# Editing an antibody Fv against a bacterial DUF1232 protein

The target is a bacterial DUF1232 domain-containing protein, and the sequence used here may be only one domain of it.

Target: MDSYKEYKEKSKIVEESFWGKLERVGSKITFAKDLKALFSYFRDPSIRWYRKTIIVAALIYFISPIDAIPDMAPLVGYLDDLGVITALLKYLGSEILPYYEK

Starting Fv: VH: EVQLVESGGGLVQPGGSLRLSCAASGFTVSNRDMSWVRQAPGKGLEWVATIDSDGDSTYYLDSVKGRFTISRDSSKNTLYLQMNSLRAEDTAVYYCAPAIGLLFDYWGQGTLVTVSS VL: DIQMTQSPSSLSASVGDRVTITCKASQNIYYRLAWYQQKPGKAPKTLIYLASVLWTGVPSRFSGSGSGTDFTLTISSLQPEDFATYFCLQGLLIHYTFGQGTKVEIK

Computed backbone of the complex, before any changes:
Amino acid sequence: MDSYKEYKEKSKIVEESFWGKLERVGSKITFAKDLKALFSYFRDPSIRWYRKTIIVAALIYFISPIDAIPDMAPLVGYLDDLGVITALLKYLGSEILPYYEK
Amino acid sequence: EVQLVESGGGLVQPGGSLRLSCAASGFTVSNRDMSWVRQAPGKGLEWVATIDSDGDSTYYLDSVKGRFTISRDSSKNTLYLQMNSLRAEDTAVYYCAPAIGLLFDYWGQGTLVTVSS
Amino acid sequence: DIQMTQSPSSLSASVGDRVTITCKASQNIYYRLAWYQQKPGKAPKTLIYLASVLWTGVPSRFSGSGSGTDFTLTISSLQPEDFATYFCLQGLLIHYTFGQGTKVEIK
Repeated sequence: MDSYKEYKEKSKIVEESFWGKLERVGSKITFAKDLKALFSYFRDPSIRWYRKTIIVAALIYFISPIDAIPDMAPLVGYLDDLGVITALLKYLGSEILPYYEK
Repeated sequence: EVQLVESGGGLVQPGGSLRLSCAASGFTVSNRDMSWVRQAPGKGLEWVATIDSDGDSTYYLDSVKGRFTISRDSSKNTLYLQMNSLRAEDTAVYYCAPAIGLLFDYWGQGTLVTVSS
Repeated sequence: DIQMTQSPSSLSASVGDRVTITCKASQNIYYRLAWYQQKPGKAPKTLIYLASVLWTGVPSRFSGSGSGTDFTLTISSLQPEDFATYFCLQGLLIHYTFGQGTKVEIK
């Protein structure tokens, strides 16, 4: 599927880049634990891939530098990262809670 | 099954000290942000302190900063609150409350601290 | 710090009534609002998380709504076990702050 192929490509970027990005900026953001929980949800193989697509999209925006995604640079400048992350947590509801535990 | 048992409360004079304990079972205290929340008699809830699961950073209500110390002992699966220089306004029931995501999901039954001459 | 203001401070209602409690934040907290129920002599219990998500085992007569600064807890048909004090909590900042509480009493 074209959608699944796109998901797999973006998933690889997230897997390779998430921790490096979080290490660089994580102490400066108040929602670092939320990002870790979303990443853990993304990494859980028992969750079907189509459930993860919106999480992967949000994690890509968190990971990507502005100059690496120039079509999205104006949009990234207007995004409220805390608002986007909170909306994802609300979308997942109680399903995300187990992923806050180490 | 998650269980939280607070202890160490009692009557103490102003300027005195107490150490509260919260013995936990059903989860590992080092894997969660752990908090103390208090409630003065007939009053609302007030957050007091949190110890972070990710590096043991501590956070305090401004009025207790410098007087209270939150800590944990992972080998005993126990959270502590050392309270020094106690004041009458510290009189409250103190709850142990793990935090997860955006809320306190479990609460102990509390331990009463009364600061009175 | 984020101030949380609840309204009303208390209310009297009969079994079967629809009850509405509001909570206002001093700044945008998005959906990061929880509701707790507390009965005398007992620890609080979680009702609602992220403004509108029911906690496990909470009856469907409880609902939450709102975002940003204005939030509402609704009990669609009040039951005898619902006479309690209700608190909102902001979960945006680690300096957690509660509303002052709303006591729901028998009329």

The site combines helical residues, including target T30, F31, K33, D34, T86, K90, L97 and Y100, with the S27–I29 loop and the terminal E101 and K102. Numbering is sequential along each chain, with no antibody scheme applied. Binder residues are marked VH or VL, and all others belong to the target.

Every structure and outcome below is a computed prediction, not a measurement. Each mutant is built on the incumbent, the best design so far, and compared with it.

## 1. VL R32K

VL R32, in CDR-L1, forms a salt bridge with D34 and a hydrogen bond to T86. With lysine there, computed binding goes up, and the mutant becomes the incumbent.

The lysine keeps the salt bridge, packs against T86 and hydrogen-bonds to T30. CDR-L3 also gains backbone hydrogen bonds to T30 and K28, although VL L50 loses one to K90. The slimmer cation may let the neighbouring loop settle closer while still pairing with D34.

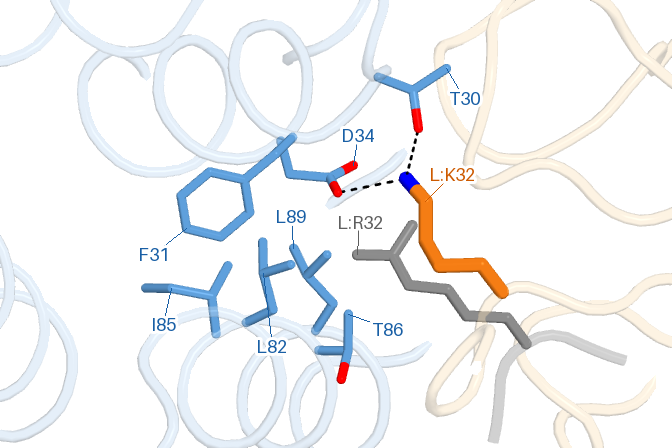
VL R32K near target T30, F31, D34 and T86, with the old side chain gray, the new one orange and target residues blue. Each close-up shows one of several predicted models, with close polar atoms joined by dashes; the text goes by what most predictions agree on, which may be fewer bonds.

## 2. VH D33Y

VH D33, in CDR-H1, lies against K33 and forms a salt bridge with it. The modelled interface deteriorates sharply, and the edit is dropped.

The mutant has no reliably predicted binding position. Tyrosine removes a negative charge and adds a bulky ring beside the lysine, and either could be responsible.

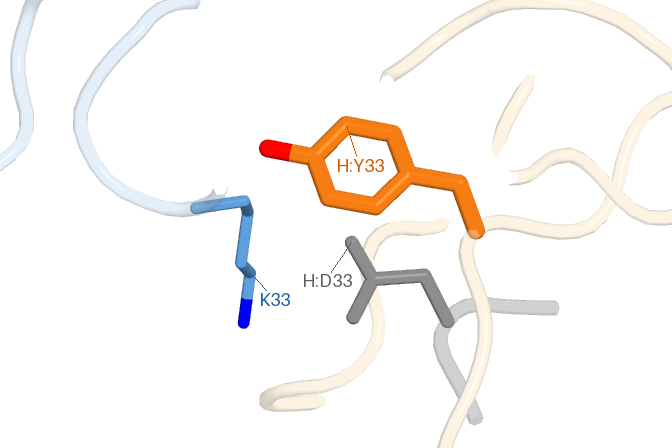
VH D33Y beside target K33.

## 3. VH G101P

VH G101, in CDR-H3, only grazes T30, K33 and Y100. Computed binding holds about level, so the incumbent stands.

Proline packs against these same residues, while VH N31 loses its packing on K102. A small ring apparently fits, but brings no net benefit.

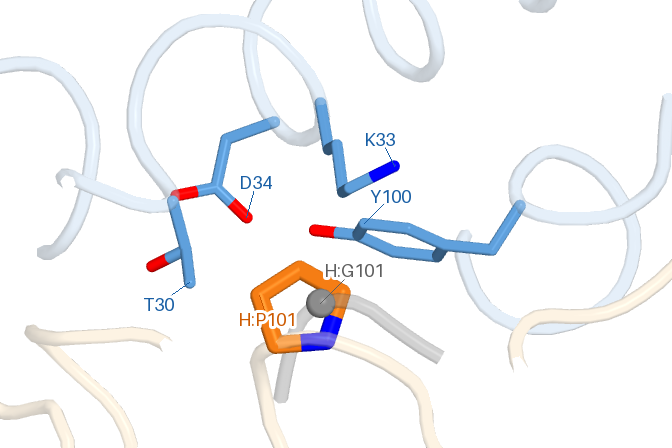
VH G101P among target T30, K33, D34 and Y100.

## 4. VL Y96Q

VL Y96, in CDR-L3, rests against T30. Computed binding goes down steeply, and tyrosine is retained.

Glutamine makes no lasting target contact, and VL K32 loses its hydrogen bond to T30. New contacts elsewhere, with F31, K33 and G93, do not compensate. The aromatic ring probably supports the arrangement around T30 in a way that a flexible polar chain cannot.

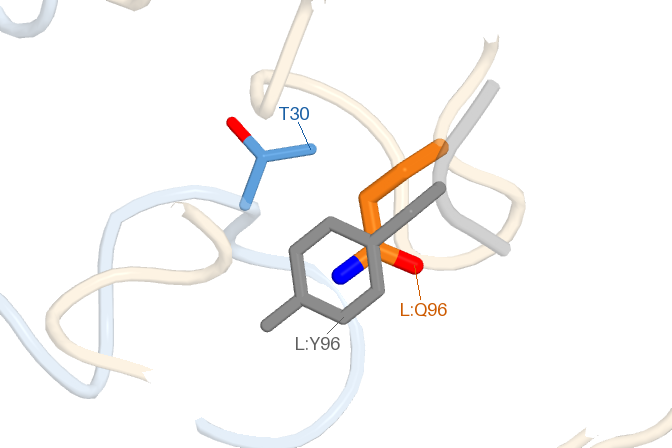
VL Y96Q beside target T30.

## 5. VH T28H

VH T28, in CDR-H1, has only a marginal contact with E101. The modelled interface is essentially unchanged, and the edit is not kept.

Histidine finds no stable partner on the target, suggesting that this position is peripheral.

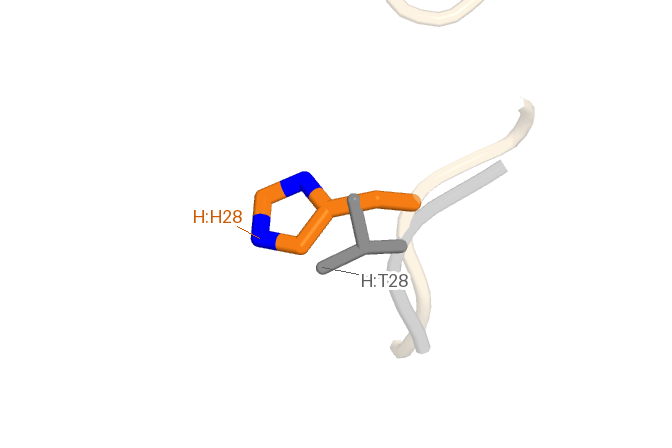
VH T28H, with no target residue close enough to be drawn.

## 6. VL L93D

VL L93, in CDR-L3, packs against I29. With aspartate, computed binding stays about the same, and the incumbent remains.

The aspartate does not engage the target, and several light-chain hydrogen bonds to T30 disappear. VL Y30 and VL L92 gain packing on F31, and VL Y49 on G93, which may offset those losses.

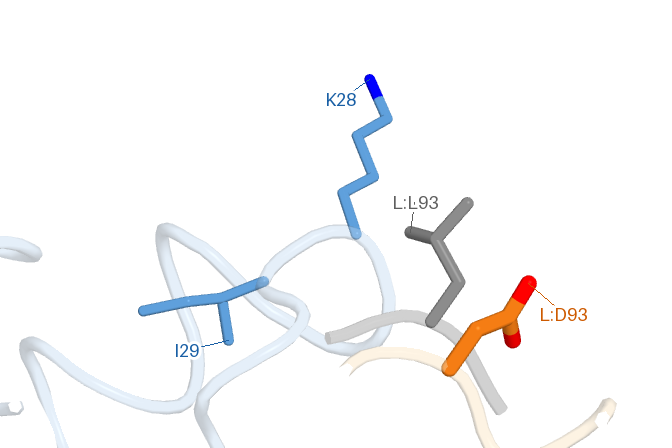
VL L93D near target K28 and I29.

## 7. VL S52T/Y96K

VL S52, in CDR-L2, hydrogen-bonds to K90, and VL Y96 rests against T30. The modelled interface deteriorates severely, and both edits are discarded.

No dependable arrangement of the complex emerges. Given mutant 4, losing the VL Y96 ring is the likelier cause, but the threonine is not tested alone.

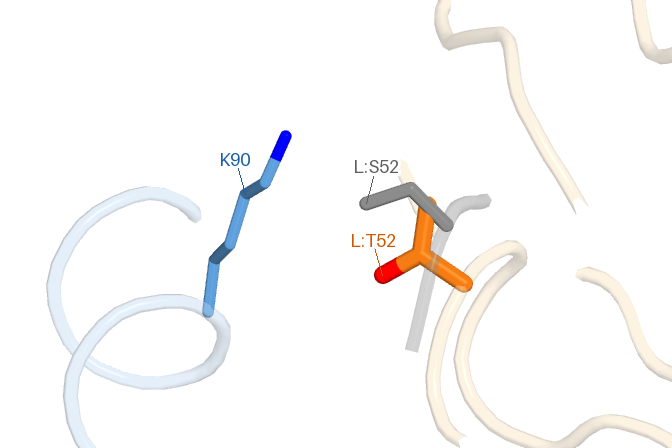
VL S52T beside target K90.

## 8. VH Y59W

VH Y59, in CDR-H2, just brushes S27. There is no appreciable change in computed binding, so tyrosine stays.

Tryptophan does pack against S27, but covering a small polar residue at the edge of the site probably offers little.

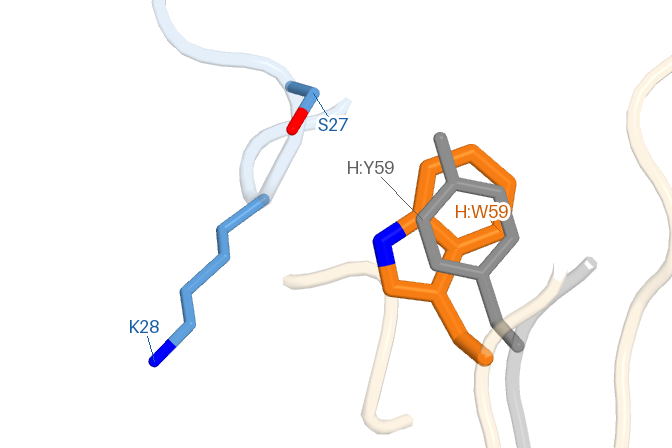
VH Y59W near target S27 and K28.

## 9. VH G101N/VL L92N

VH G101 lightly touches T30, K33 and Y100. VL L92, in CDR-L3, packs against I29 and hydrogen-bonds to T30 through the backbone. Computed binding goes far down, and neither edit is carried forward.

The model cannot place this Fv with confidence. Asparagine may be too polar to cover I29, or may fit poorly where glycine and proline both sit comfortably. The pairing leaves the cause unresolved.

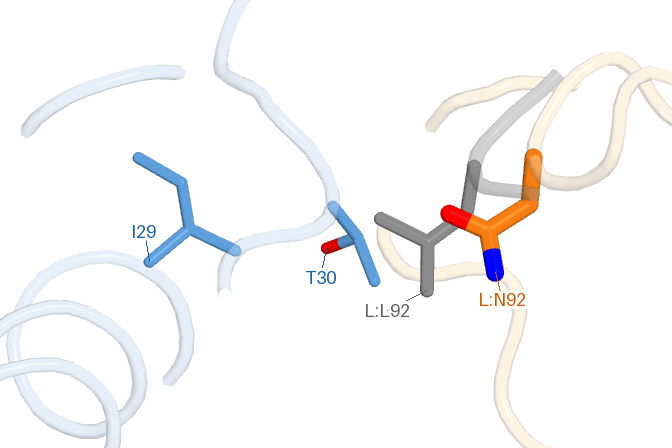
VL L92N near target I29 and T30.

## 10. VH I100V/VL G91R

VH I100, in CDR-H3, packs against Y100, while VL G91, in CDR-L3, makes a backbone hydrogen bond to T30. The modelled interface deteriorates, leaving the incumbent in place.

Valine contacts L97 instead, and arginine packs against T30 without the hydrogen bond. The main-chain bonds from VL L92 to T30 and from VL I94 to K28 also go. The long arginine may push CDR-L3 out of position, though valine could contribute to the decline.

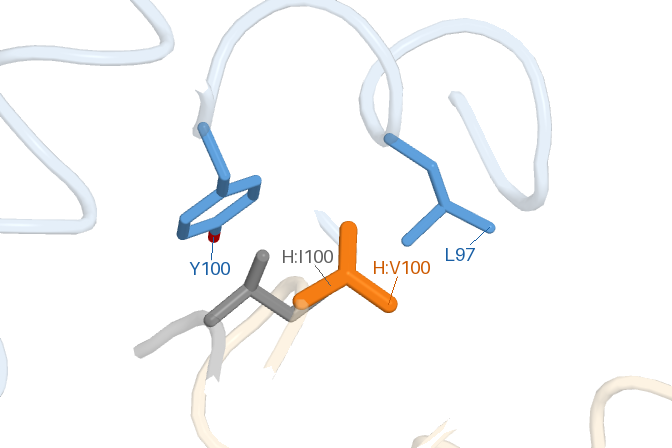
VH I100V near target L97 and Y100.

## 11. VL G91N/L92Y

VL G91 and VL L92 both make backbone hydrogen bonds to T30, and the leucine also packs against I29. Computed binding goes up, making this the new incumbent, with VL R32K still in place.

Asparagine and tyrosine preserve those contacts. VH L102 gains packing on K33 and VL I94 on T30, while some packing on G83, T86 and Y100 is lost. The pair seems to add bulk without disturbing the backbone bonds, but neither edit can be credited separately.

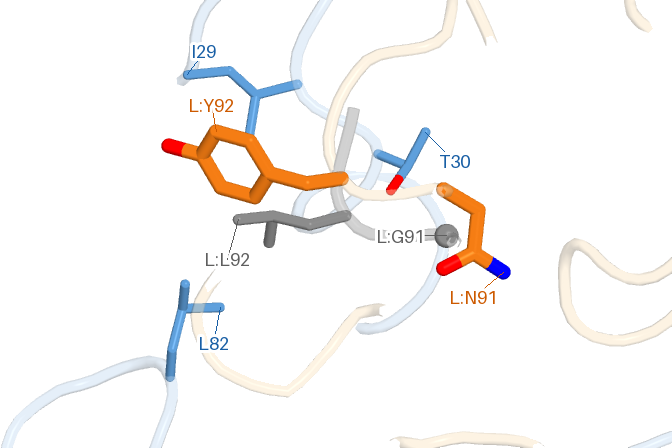
VL G91N/L92Y near target I29, T30 and L82.

## 12. VL H95P

VL H95, in CDR-L3, has no persistent contact with the target. The modelled interface deteriorates with proline, so histidine is kept.

Proline makes no steady contact either. VL I94 loses its packing on T30, and VH L102 on T30 and K33, despite gains elsewhere on D80, G83 and Y100. The effect is probably indirect, with proline's constrained backbone reshaping the loop.

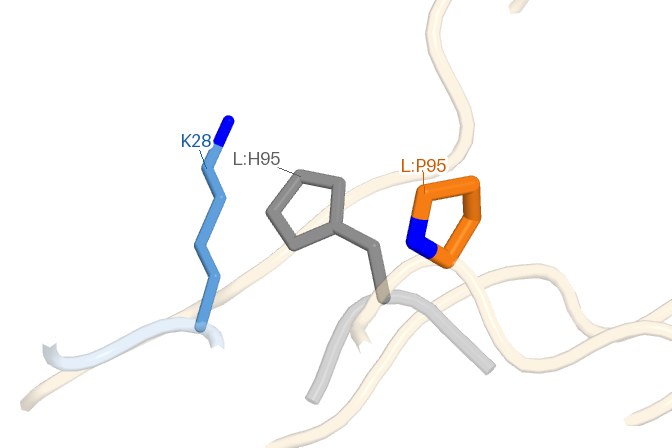
VL H95P near target K28.

## 13. VH I100L

In the incumbent, VH I100 packs against L97. Computed binding barely moves, and the edit is set aside.

Leucine packs against Y100 instead, and VH L102 loses contact with T30 and K33. This hydrophobic patch appears to accept either isomer.

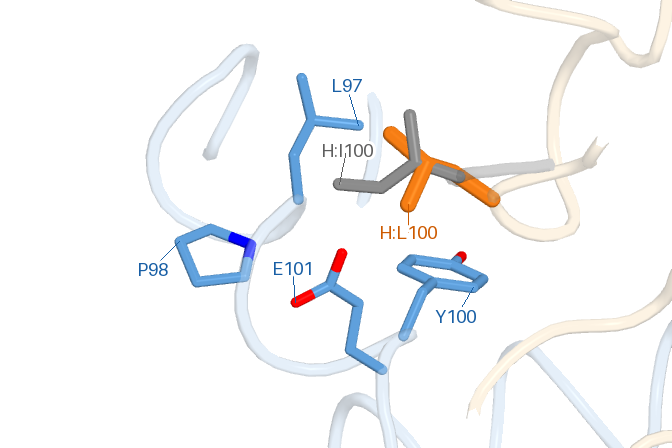
VH I100L near target L97, P98, Y100 and E101.

## 14. VL Y49K

VL Y49, a framework residue, skims G93 and S94. Computed binding goes down, and the incumbent stands.

Lysine makes no sustained target contact, and VH R32 loses its packing on E101. These small contact changes do not readily explain the decline.

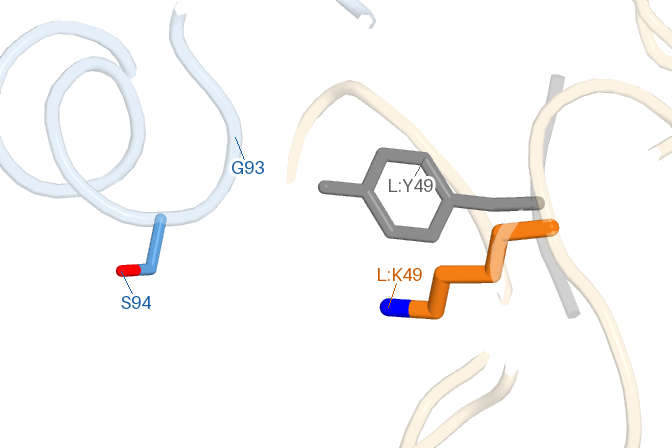
VL Y49K near target G93 and S94.

## 15. VH L102S/VL Y31G

VH L102, in CDR-H3, packs against T30, K33 and Y100, and VL Y31, in CDR-L1, against T86. The modelled interface improves, and the mutant takes over as incumbent.

Serine keeps only the T30 contact, and glycine hardly reaches T86. However, VH I100 regains Y100 and VL Y30 gains a backbone hydrogen bond to T86, while VH N31 loses one to K102 and VL I94 stops packing on T30. Smaller side chains may let neighbouring residues seat better, though the separate contributions are unknown.

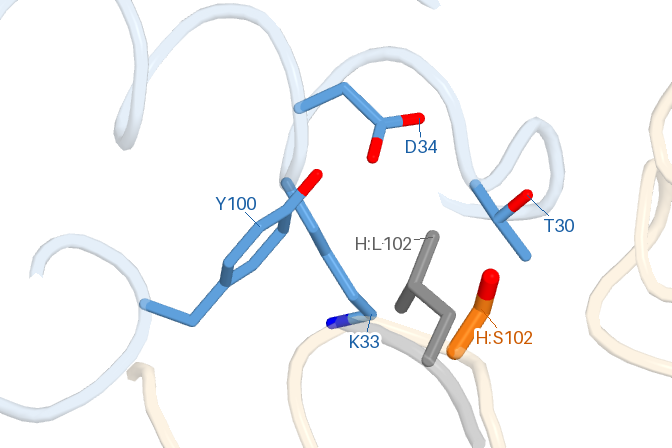
VH L102S among target T30, K33, D34 and Y100.

## What the predictions favor

The best design is mutant 15, carrying VH L102S and VL Y31G/R32K/G91N/L92Y. Its computed binding is far above that of the starting Fv, and its interface is confidently predicted.

Final Fv: VH: EVQLVESGGGLVQPGGSLRLSCAASGFTVSNRDMSWVRQAPGKGLEWVATIDSDGDSTYYLDSVKGRFTISRDSSKNTLYLQMNSLRAEDTAVYYCAPAIGSLFDYWGQGTLVTVSS VL: DIQMTQSPSSLSASVGDRVTITCKASQNIYGKLAWYQQKPGKAPKTLIYLASVLWTGVPSRFSGSGSGTDFTLTISSLQPEDFATYFCLQNYLIHYTFGQGTKVEIK

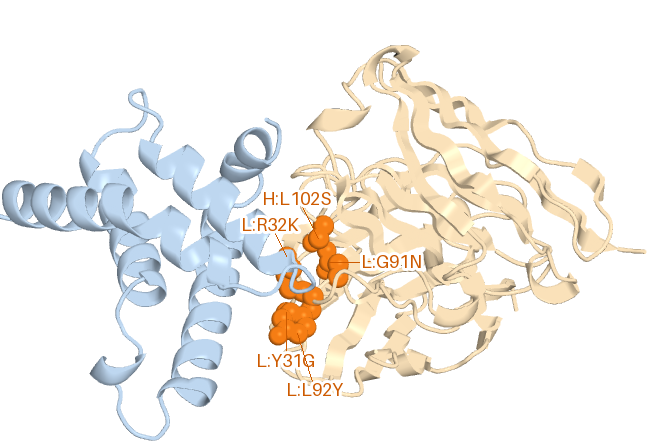
The whole final complex, with the target pale blue, the binder pale orange and side chains that differ from the start as orange spheres.

The predictions favor charge pairing with the target's charged residues: VH D33 and VH D52 with K33, VH D54 with K36 and K102, and VH R32 with E101. Opposite D34, lysine is preferred to arginine at VL 32.

Along K28–F31, they favor a CDR-L3 that keeps its backbone hydrogen bonds, with VL N91 and VL Y92 together and the ring of VL Y96 intact. The nonpolar surfaces are covered by hydrophobic side chains: isoleucine or leucine at VH 100 near L97 and Y100, VL W55 on L97, VL L50 on L89, and VL Y30 on F31, L79 and L82. Small residues are favored, as a pair, at VH 102 and VL 31.

The edits to avoid are tyrosine at VH 33, glutamine at VL 96, proline at VL 95 and lysine at VL 49, along with the combinations VL S52T/Y96K, VH G101N/VL L92N and VH I100V/VL G91R. Extra bulk at the peripheral VH 28 and VH 59 brings no predicted gain.